# Edits to an antibody Fv against ribosomal protein uS17

The binder covered a mostly β-strand surface of small ribosomal subunit protein uS17 from Pelobacter propionicus, where lysines and arginines lie among aliphatic and aromatic side chains.

Target sequence: MSERGHRRTQNGVVVSDKMDKTVVVKVDRLIKHPVYNKYIKRSAKYKVHDENNVCKIGDRVQIIECRPLSKDKRWNLKQISN

Starting Fv: VH: QVQLQESGPGLVKPSETLSLTCTVSGGSITDRNFGWGWIRQPPGKGLEWIGSIYYNGRTKYNPSLKSRVTISVDTSKNQFSLKMNSMTAADTAVYYCARETVYGFEDDPEPRGDGFDYWGQGTLVTVSS VL: QSALTQPPSVSGAPGQRVAISCTGSSANIDDGNPVHWYQQLPRTAPKLLIYGENIRPSGVPDRFSGSQSGTSASLVITGLQPEDEADYFCQSTDFETYASVFGTGTKVTVL

Predicted complex (target, then binder):
């Protein structure tokens, strides 16, 4: 499971940019429910390091796993995909 | 059919530790699709989540209770347990164990809880001197 | 920290439609972070009634339905029956703490 590579990437949308050098990115996935066998949408939100404060709410971004920069921040901005 | 059954003392003295066990039958406590939670309900009041334990041993606790709660698993008995320290009269409640549906993302395998589909019948715990 | 907000009670005559609101915040109710509903009959354990995306577990009548928009959700009971008199709770998961959060509960009374 966690051994697919050394750094994982995800795509999402910036939903908050209120913090200095940190944005919140929402990542959506379709998952198959193990009991009901239906595909359902589920989301996760990540605190993402934005060193240069370049992200704005609504931006589509790619994020990349990094070593923890703080308790809740283990993702870096890789690129803006607008 | 998955069934859950709470067991433990119905009476606890103030300041002592509550210890409850939930026995799971009809399914495996190590199934990656599920987590195992404790929820309580004071008489005549609402539901309060206490905490959950997941297939990878990860626990998550209600922040307001975290300092005095421990949830653990005994896979050989297909059981999970609740310990809650420093009980007071405010902790008098019916305590439920429940199975929680779990999802994770392939790119982020942290288990995430997603609703409680099977519940035990509950056990009343009274805190009284 | 705080519970999801529900009205304390709603009532209706048999055959009528009642709706129960569940209000939260973007931290706990959002598209992709659904609300689940539980029915608790008197002196019984809660039972999962509606699983997100309006999924009814086996045995739940189709007169029960759920919907969700923004940071709010609603449980609707059509064709209200005497056996629907119970407490109803919503529940979701907080995005930041991963804590399960229950609603304050709604007593449904059948007149």
């Amino acid at each position: 499971m966690s051994e697919r590579g050394h750094r994982r990437t995800q795509n999402g949308v910036v939903v908050s940019d209120k913090m200095d050098k940190t944005v919140v990115v929402k990542v959506d996935r379709l998952i198959k429910h193990p009991v009901y066998n239906k595909y359902i949408k589920r989301s996760a939100k990540y605190k993402v390091h934005d060193e240069n404060n370049v992200c704005k709410i609504g931006d589509r971004v790619q994020i990349i796993e990094c070593r923890p920069l703080s308790k809740d921040k283990r993702w870096n901005l890789k690129q803006i995909s607008n | 059919q998955v069934q859950l059954q709470e067991s433990g003392p119905g009476l606890v003295k103030p300041s002592e530790t509550l210890s409850l066990t939930c026995t799971v039958s009809g399914g495996s406590i190590t199934d990656r699709n599920f987590g195992w939670g404790w929820i309580r309900q004071p008489p005549g009041k609402g539901l309060e989540w206490i905490g959950s334990i997941y297939y990878n041993g990860r626990t998550k606790y209600n922040p307001s209770l975290k300092s005095r709660v421990t949830i653990s698993v005994d896979t050989s008995k297909n059981q999970f347990s609740l310990k809650m320290n420093s009980m007071t009269a405010a902790d008098t409640a019916v305590y439920y164990c429940a199975r929680e549906t779990v999802y994770g993302f392939e790119d982020d395998p942290e288990p995430r809880g997603d609703g409680f589909d099977y519940w035990g019948q509950g056990t009343l715990v009274t805190v009284s001197s | 920290q705080s519970a999801l907000t529900q009205p304390p009670s709603v009532s209706g005559a048999p055959g009528q439609r009642v709706a129960i609101s569940c209000t939260g915040s973007s931290a706990n109710i959002d598209d992709g972070n659904p609300v689940h509903w539980y029915q608790q009959l008197p002196r019984t354990a809660p039972k999962l009634l509606i699983y997100g995306e309006n999924i009814r577990p086996s045995g739940v009548p189709d007169r029960f339905s759920g919907s969700q928009s923004g940071t709010s959700a609603s449980l609707v009971i059509t064709g209200l029956q005497p056996e629907d008199e119970a407490d109803y709770f919503c529940q979701s998961t907080d995005f930041e703490t991963y804590a399960s959060v229950f609603g304050t509960g709604t007593k449904v009374t059948v007149l």

HC and LC mark the binder's heavy and light chains, each numbered sequentially. Every structure and every gain, loss or tie described here was computed, not measured. Each mutant was built on and compared with the parent, the best design up to that point.

## HC Y55W + LC P34Q + LC E53W

HC Y55 lay away from the target, LC P34 rested against target R42, and LC E53 touched I40 and formed a salt bridge with R42. The mutant ranked worse. LC Q34 hydrogen-bonded to the target K41 backbone, but neither tryptophan found a partner. Losing an acid beside R42 may have contributed, though no edit was tested alone.

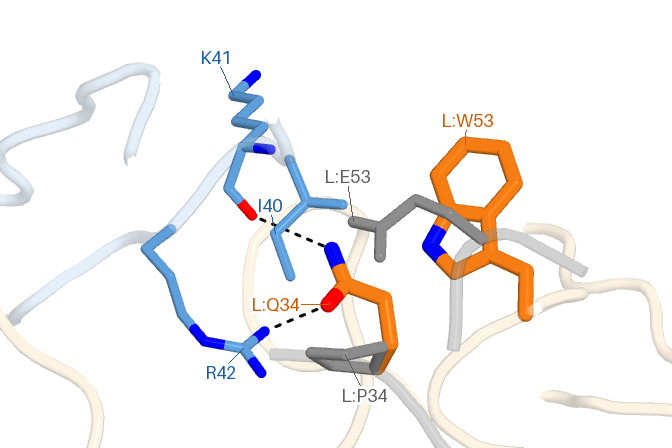
LC E53W and P34Q near target I40, K41 and R42, with old side chains gray, new ones orange and target residues blue. In every panel, a dashed line is a polar contact in that particular model; the discussion ignores those that don't recur across predictions.

## HC F105G

HC F105, in CDR-H3, lay across target V27, R29, R42, S43 and A44. Predicted affinity fell. Glycine kept none of these contacts, and the HC D107 salt bridge to target R29 also went. The ring probably both filled this patch and positioned its loop.

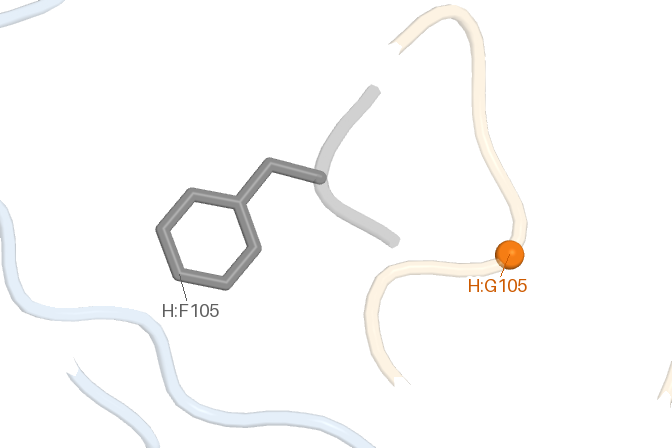
HC F105G, with the old binder laid onto the new pose and no target residue close enough to draw.

## HC T101A

HC T101 sat against target H33. The ranking was essentially unchanged. Alanine only grazed the histidine, suggesting that this contact contributed little.

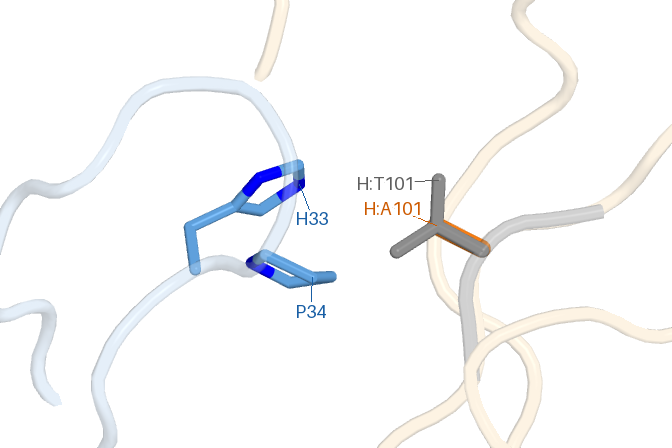
HC T101A beside target H33 and P34.

## HC F105Y + HC E106D + LC G32F

HC F105 covered the patch around target A44, HC E106 brushed R8, and LC G32 made a backbone-to-backbone hydrogen bond with S43. Predicted affinity fell sharply. HC Y105 bonded to the target backbone but left V27, while HC D106 remained peripheral. LC F32 added contacts, but its neighbor LC D31 lost target K26 and K41, so bulk may have displaced CDR-L1.

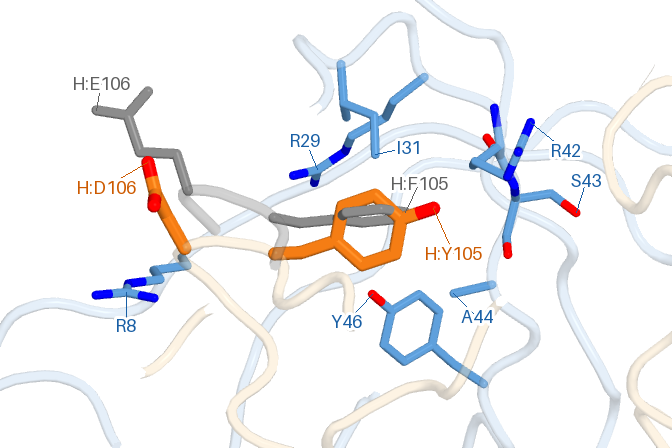
HC F105Y and E106D with target R8, R29, I31, R42, S43, A44 and Y46.

## HC R32F + HC N33I + LC D31Q

HC R32 had no lasting contact, HC N33 touched target P34, and LC D31 paired with K41 and bonded to K26 through its backbone. This mutant ranked much worse. The HC contacts at both positions stayed as they were, whereas LC Q31 hardly reached K41. The lost salt bridge is a plausible cause, although it was not isolated.

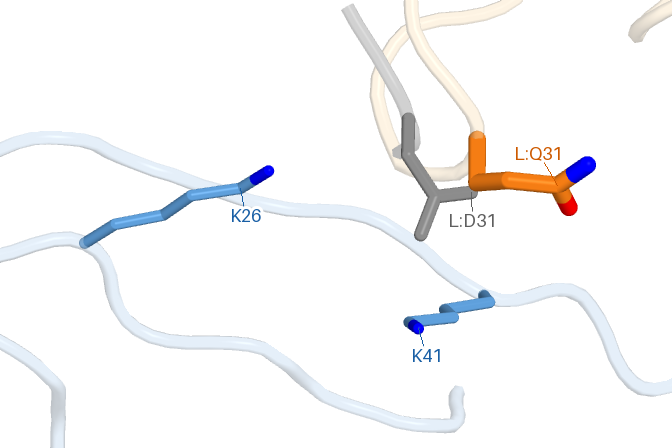
LC D31Q near target K26 and K41.

## HC D114N

HC D114 lay against target R42 in a salt bridge. The drop in predicted affinity was large. Asparagine only skimmed H33, I40 and R42, and HC Y103 lost its bond to the target S43 backbone. Since the two side chains are similar in size, the charge probably mattered.

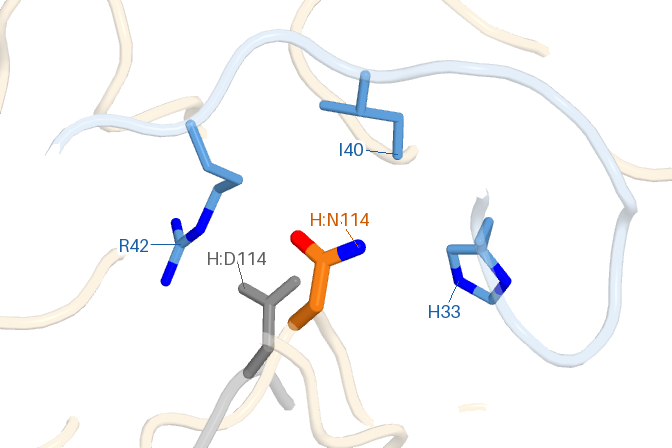
HC D114N among target H33, I40 and R42.

## LC H36K

LC H36 was just within reach of target R42. The mutant ranked below the parent. Lysine placed a positive charge beside that arginine, making repulsion the likely reason.

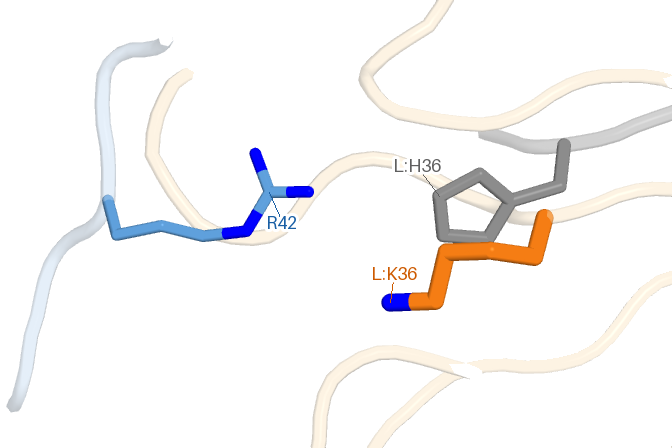
LC H36K beside target R42.

## LC D30G

LC D30 formed salt bridges with target K26 and K45. Predicted affinity went down. Glycine reached neither lysine, and although LC D31 picked up K45, one acid apparently could not do the work of two.

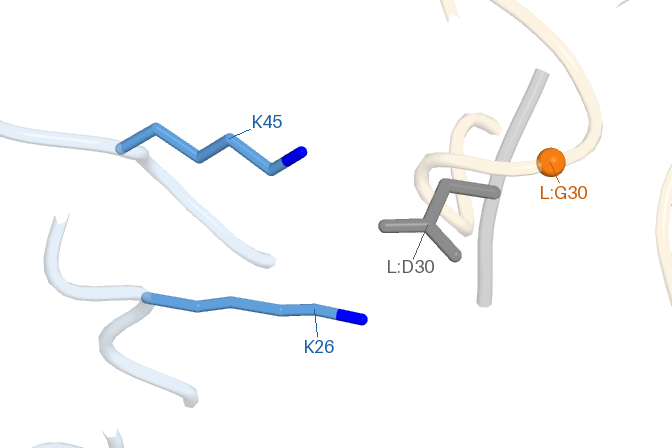
LC D30G near target K26 and K45.

## LC I55F

LC I55, in CDR-L2, leaned on target Y36 and K38. The ranking held steady. Phenylalanine met the same residues, so the extra bulk seemed tolerated but unrewarded.

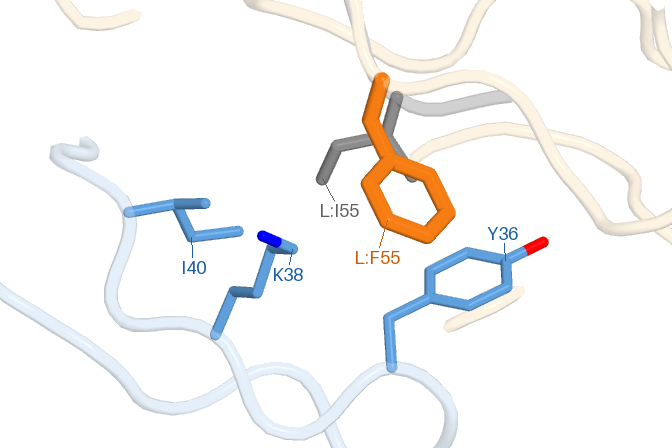
LC I55F with target Y36, K38 and I40.

## HC R32G

HC R32, in CDR-H1, had no consistent partner on the target. Predicted affinity stayed about the same. Glycine had none either, as expected of a position outside the interface.

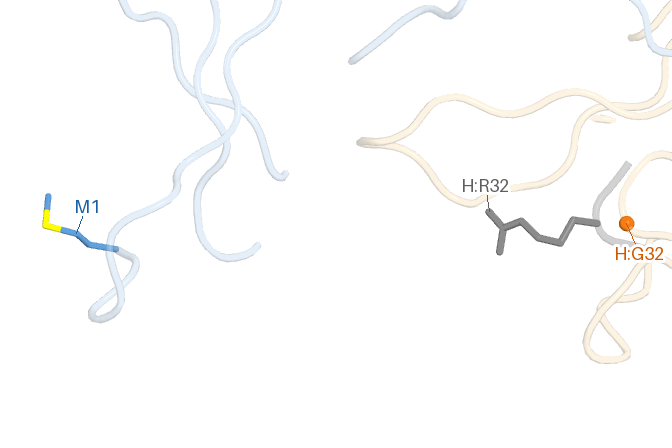
HC R32G with target M1.

## LC F95L

LC F95, in CDR-L3, covered target S43, A44 and K45. The mutant ranked better and became the parent. Leucine kept S43 and K45 but gave up A44, so the contacts offer no clear explanation for the gain.

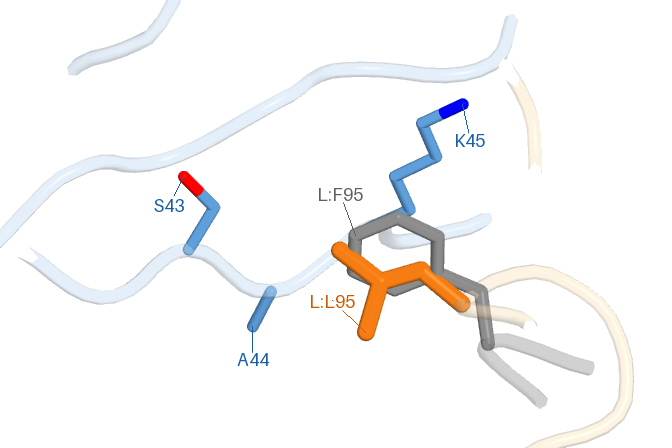
LC F95L against target S43, A44 and K45.

## HC R112M

HC R112 touched target A44. Predicted affinity fell. Methionine made no lasting contact, suggesting that arginine's reach or polar tip was useful even on this basic surface.

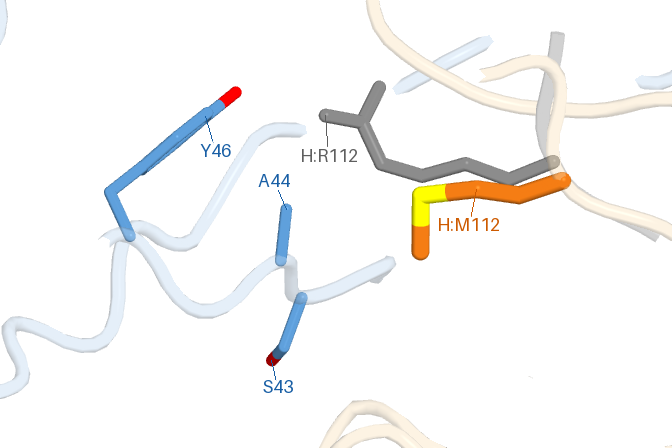
HC R112M near target S43, A44 and Y46.

## HC K60Y + HC Y103F + LC L95F

HC K60 was clear of the target. HC Y103 touched target I31 and R42 and bonded to the S43 backbone, while LC L95 met S43 and K45. Predicted affinity rose, and all three edits were carried forward, restoring the original LC F95.

HC F103 lost the S43 bond but spread across target I31, K32, H33, P34, I40 and R42, with a backbone hydrogen bond to R42. LC F95 regained A44, and HC Y60 touched nothing. Dropping the hydroxyl may have let the ring settle into a less polar site, but the credit belongs to the combination.

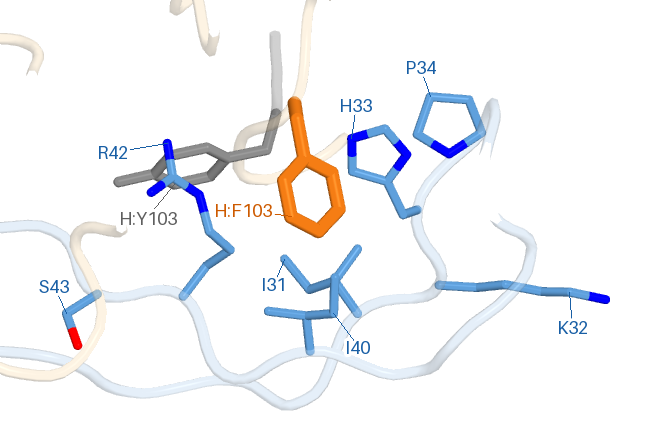
HC Y103F among target I31, K32, H33, P34, I40, R42 and S43.

## HC N33D

HC N33 rested on target P34. This mutant ranked worse. Aspartate kept that contact, but LC N33 lost its hydrogen bond to target R42 and LC E96 its salt bridge to K47. How the edit caused those distant changes was unclear.

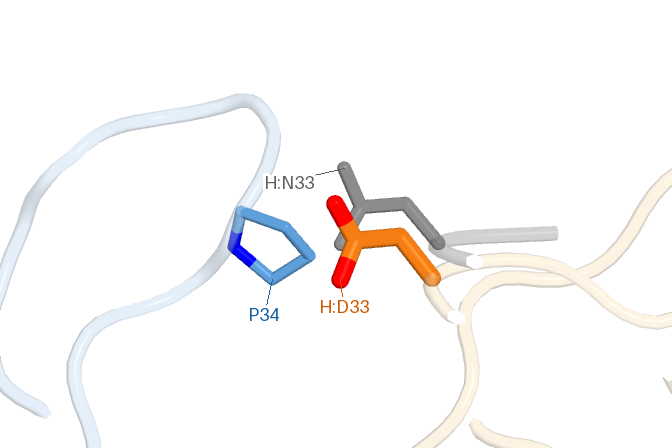
HC N33D beside target P34.

## HC E100I

HC E100, at the base of CDR-H3, did not engage the target. Predicted affinity rose, making this the new parent. Isoleucine also stayed off the target, but HC D108 gained a salt bridge to target R8, along with a hydrogen bond and packing against Y46. The effect was probably indirect, through the shape of the loop.

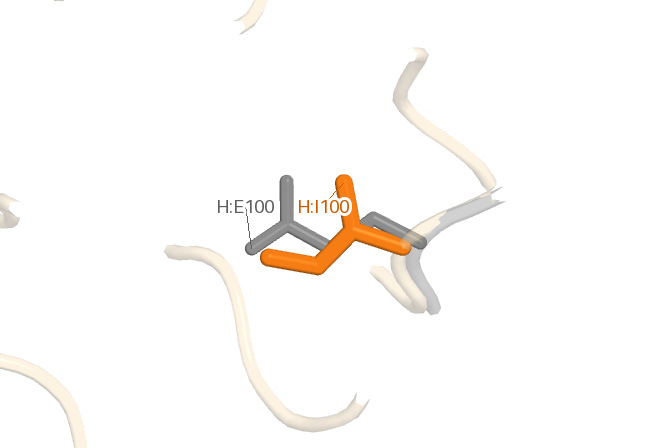
HC E100I, with no target residue near enough to draw.

## HC F103Y + HC F105W + LC I55V

HC F103 spanned target I31, H33, P34, I40 and R42. HC F105 by now covered V27, R29, I31, R42, S43, A44 and Y46, and LC I55 met Y36 and K38. The mutant ranked far below the parent. HC Y103 withdrew to I31 and R42 and a bond with S43, HC W105 kept only R29 and A44, and LC V55 lost K38. Poorer packing at all three sites could account for the fall.

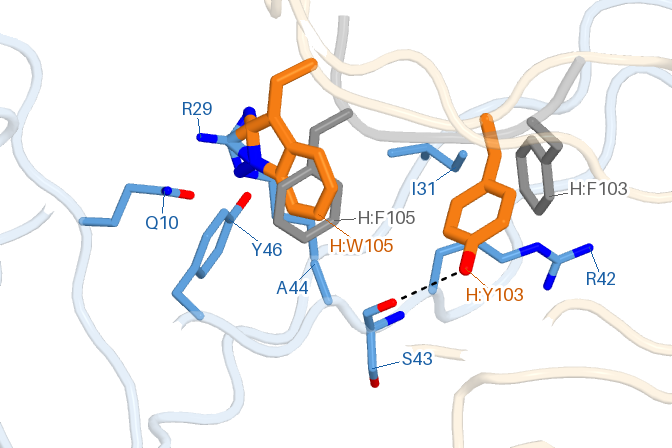
HC F105W and F103Y with target Q10, R29, I31, R42, S43, A44 and Y46.

## HC D107S + HC R112Y + LC F95L

HC D107 formed salt bridges with target R8 and R29, HC R112 lay along R42 and bonded to the S43 backbone, and LC F95 covered S43 through K45. Predicted affinity dropped steeply. HC S107 and Y112 made only glancing contacts, and LC L95 kept just S43. Leucine had helped in an earlier parent, so the lost CDR-H3 polar contacts were the likelier cause.

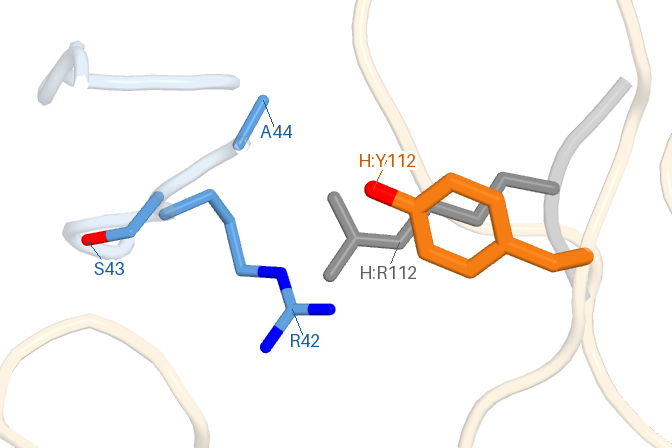
HC R112Y near target R42, S43 and A44.

## HC F105Y + LC N33E + LC F95N

HC F105 filled its broad patch, LC N33 hydrogen-bonded to target R42, and LC F95 lay over S43 through K45. The result ranked much worse. HC Y105 bonded to the target backbone at V27 through R29, LC E33 paired with R42, and LC N95 held only K45. Meanwhile HC D108 lost target R8 and Y46. The new polar bonds apparently did not repay the lost contacts.

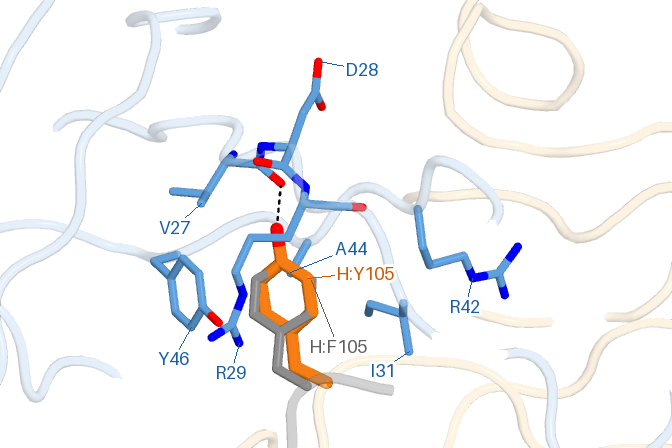
HC F105Y among target V27, D28, R29, I31, R42, A44 and Y46.

## What the target wants from a binder

The best design carried HC K60Y + HC E100I + HC Y103F. It ranked far better than the start, and its interface was predicted with confidence.

Final Fv: VH: QVQLQESGPGLVKPSETLSLTCTVSGGSITDRNFGWGWIRQPPGKGLEWIGSIYYNGRTYYNPSLKSRVTISVDTSKNQFSLKMNSMTAADTAVYYCARITVFGFEDDPEPRGDGFDYWGQGTLVTVSS VL: QSALTQPPSVSGAPGQRVAISCTGSSANIDDGNPVHWYQQLPRTAPKLLIYGENIRPSGVPDRFSGSQSGTSASLVITGLQPEDEADYFCQSTDFETYASVFGTGTKVTVL

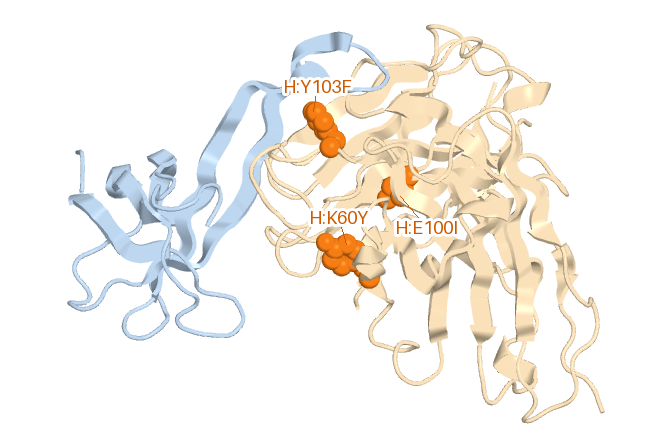
The final complex, with the target pale blue, the binder pale orange and side chains that differ from the start as orange spheres.

The predictions favor two phenylalanines at the center: HC F103 against target I31, H33, P34 and I40, and HC F105 over V27, R29 and A44. Every mutant replacing HC F105 ranked lower, though only glycine was tested alone. LC 95 suited a hydrophobic side chain, either phenylalanine or leucine, and isoleucine beat glutamate at HC 100 without touching the target.

Around that center, the predictions favor acids facing the target's basic residues: LC D30 at K26 and K45, LC D31 at K41, HC D107 at R8 and R29, and HC D108 at R8. They also favor keeping HC R112 and HC D114, although the latter ended up hydrogen-bonded to target H33 instead of paired with R42.

Changes to avoid include removing these acids, placing lysine at LC 36 beside target R42, and adding an acid at HC 33, which faces target P34. HC 32, HC 101 and LC 55 each tolerated a single substitution with little change in predicted affinity.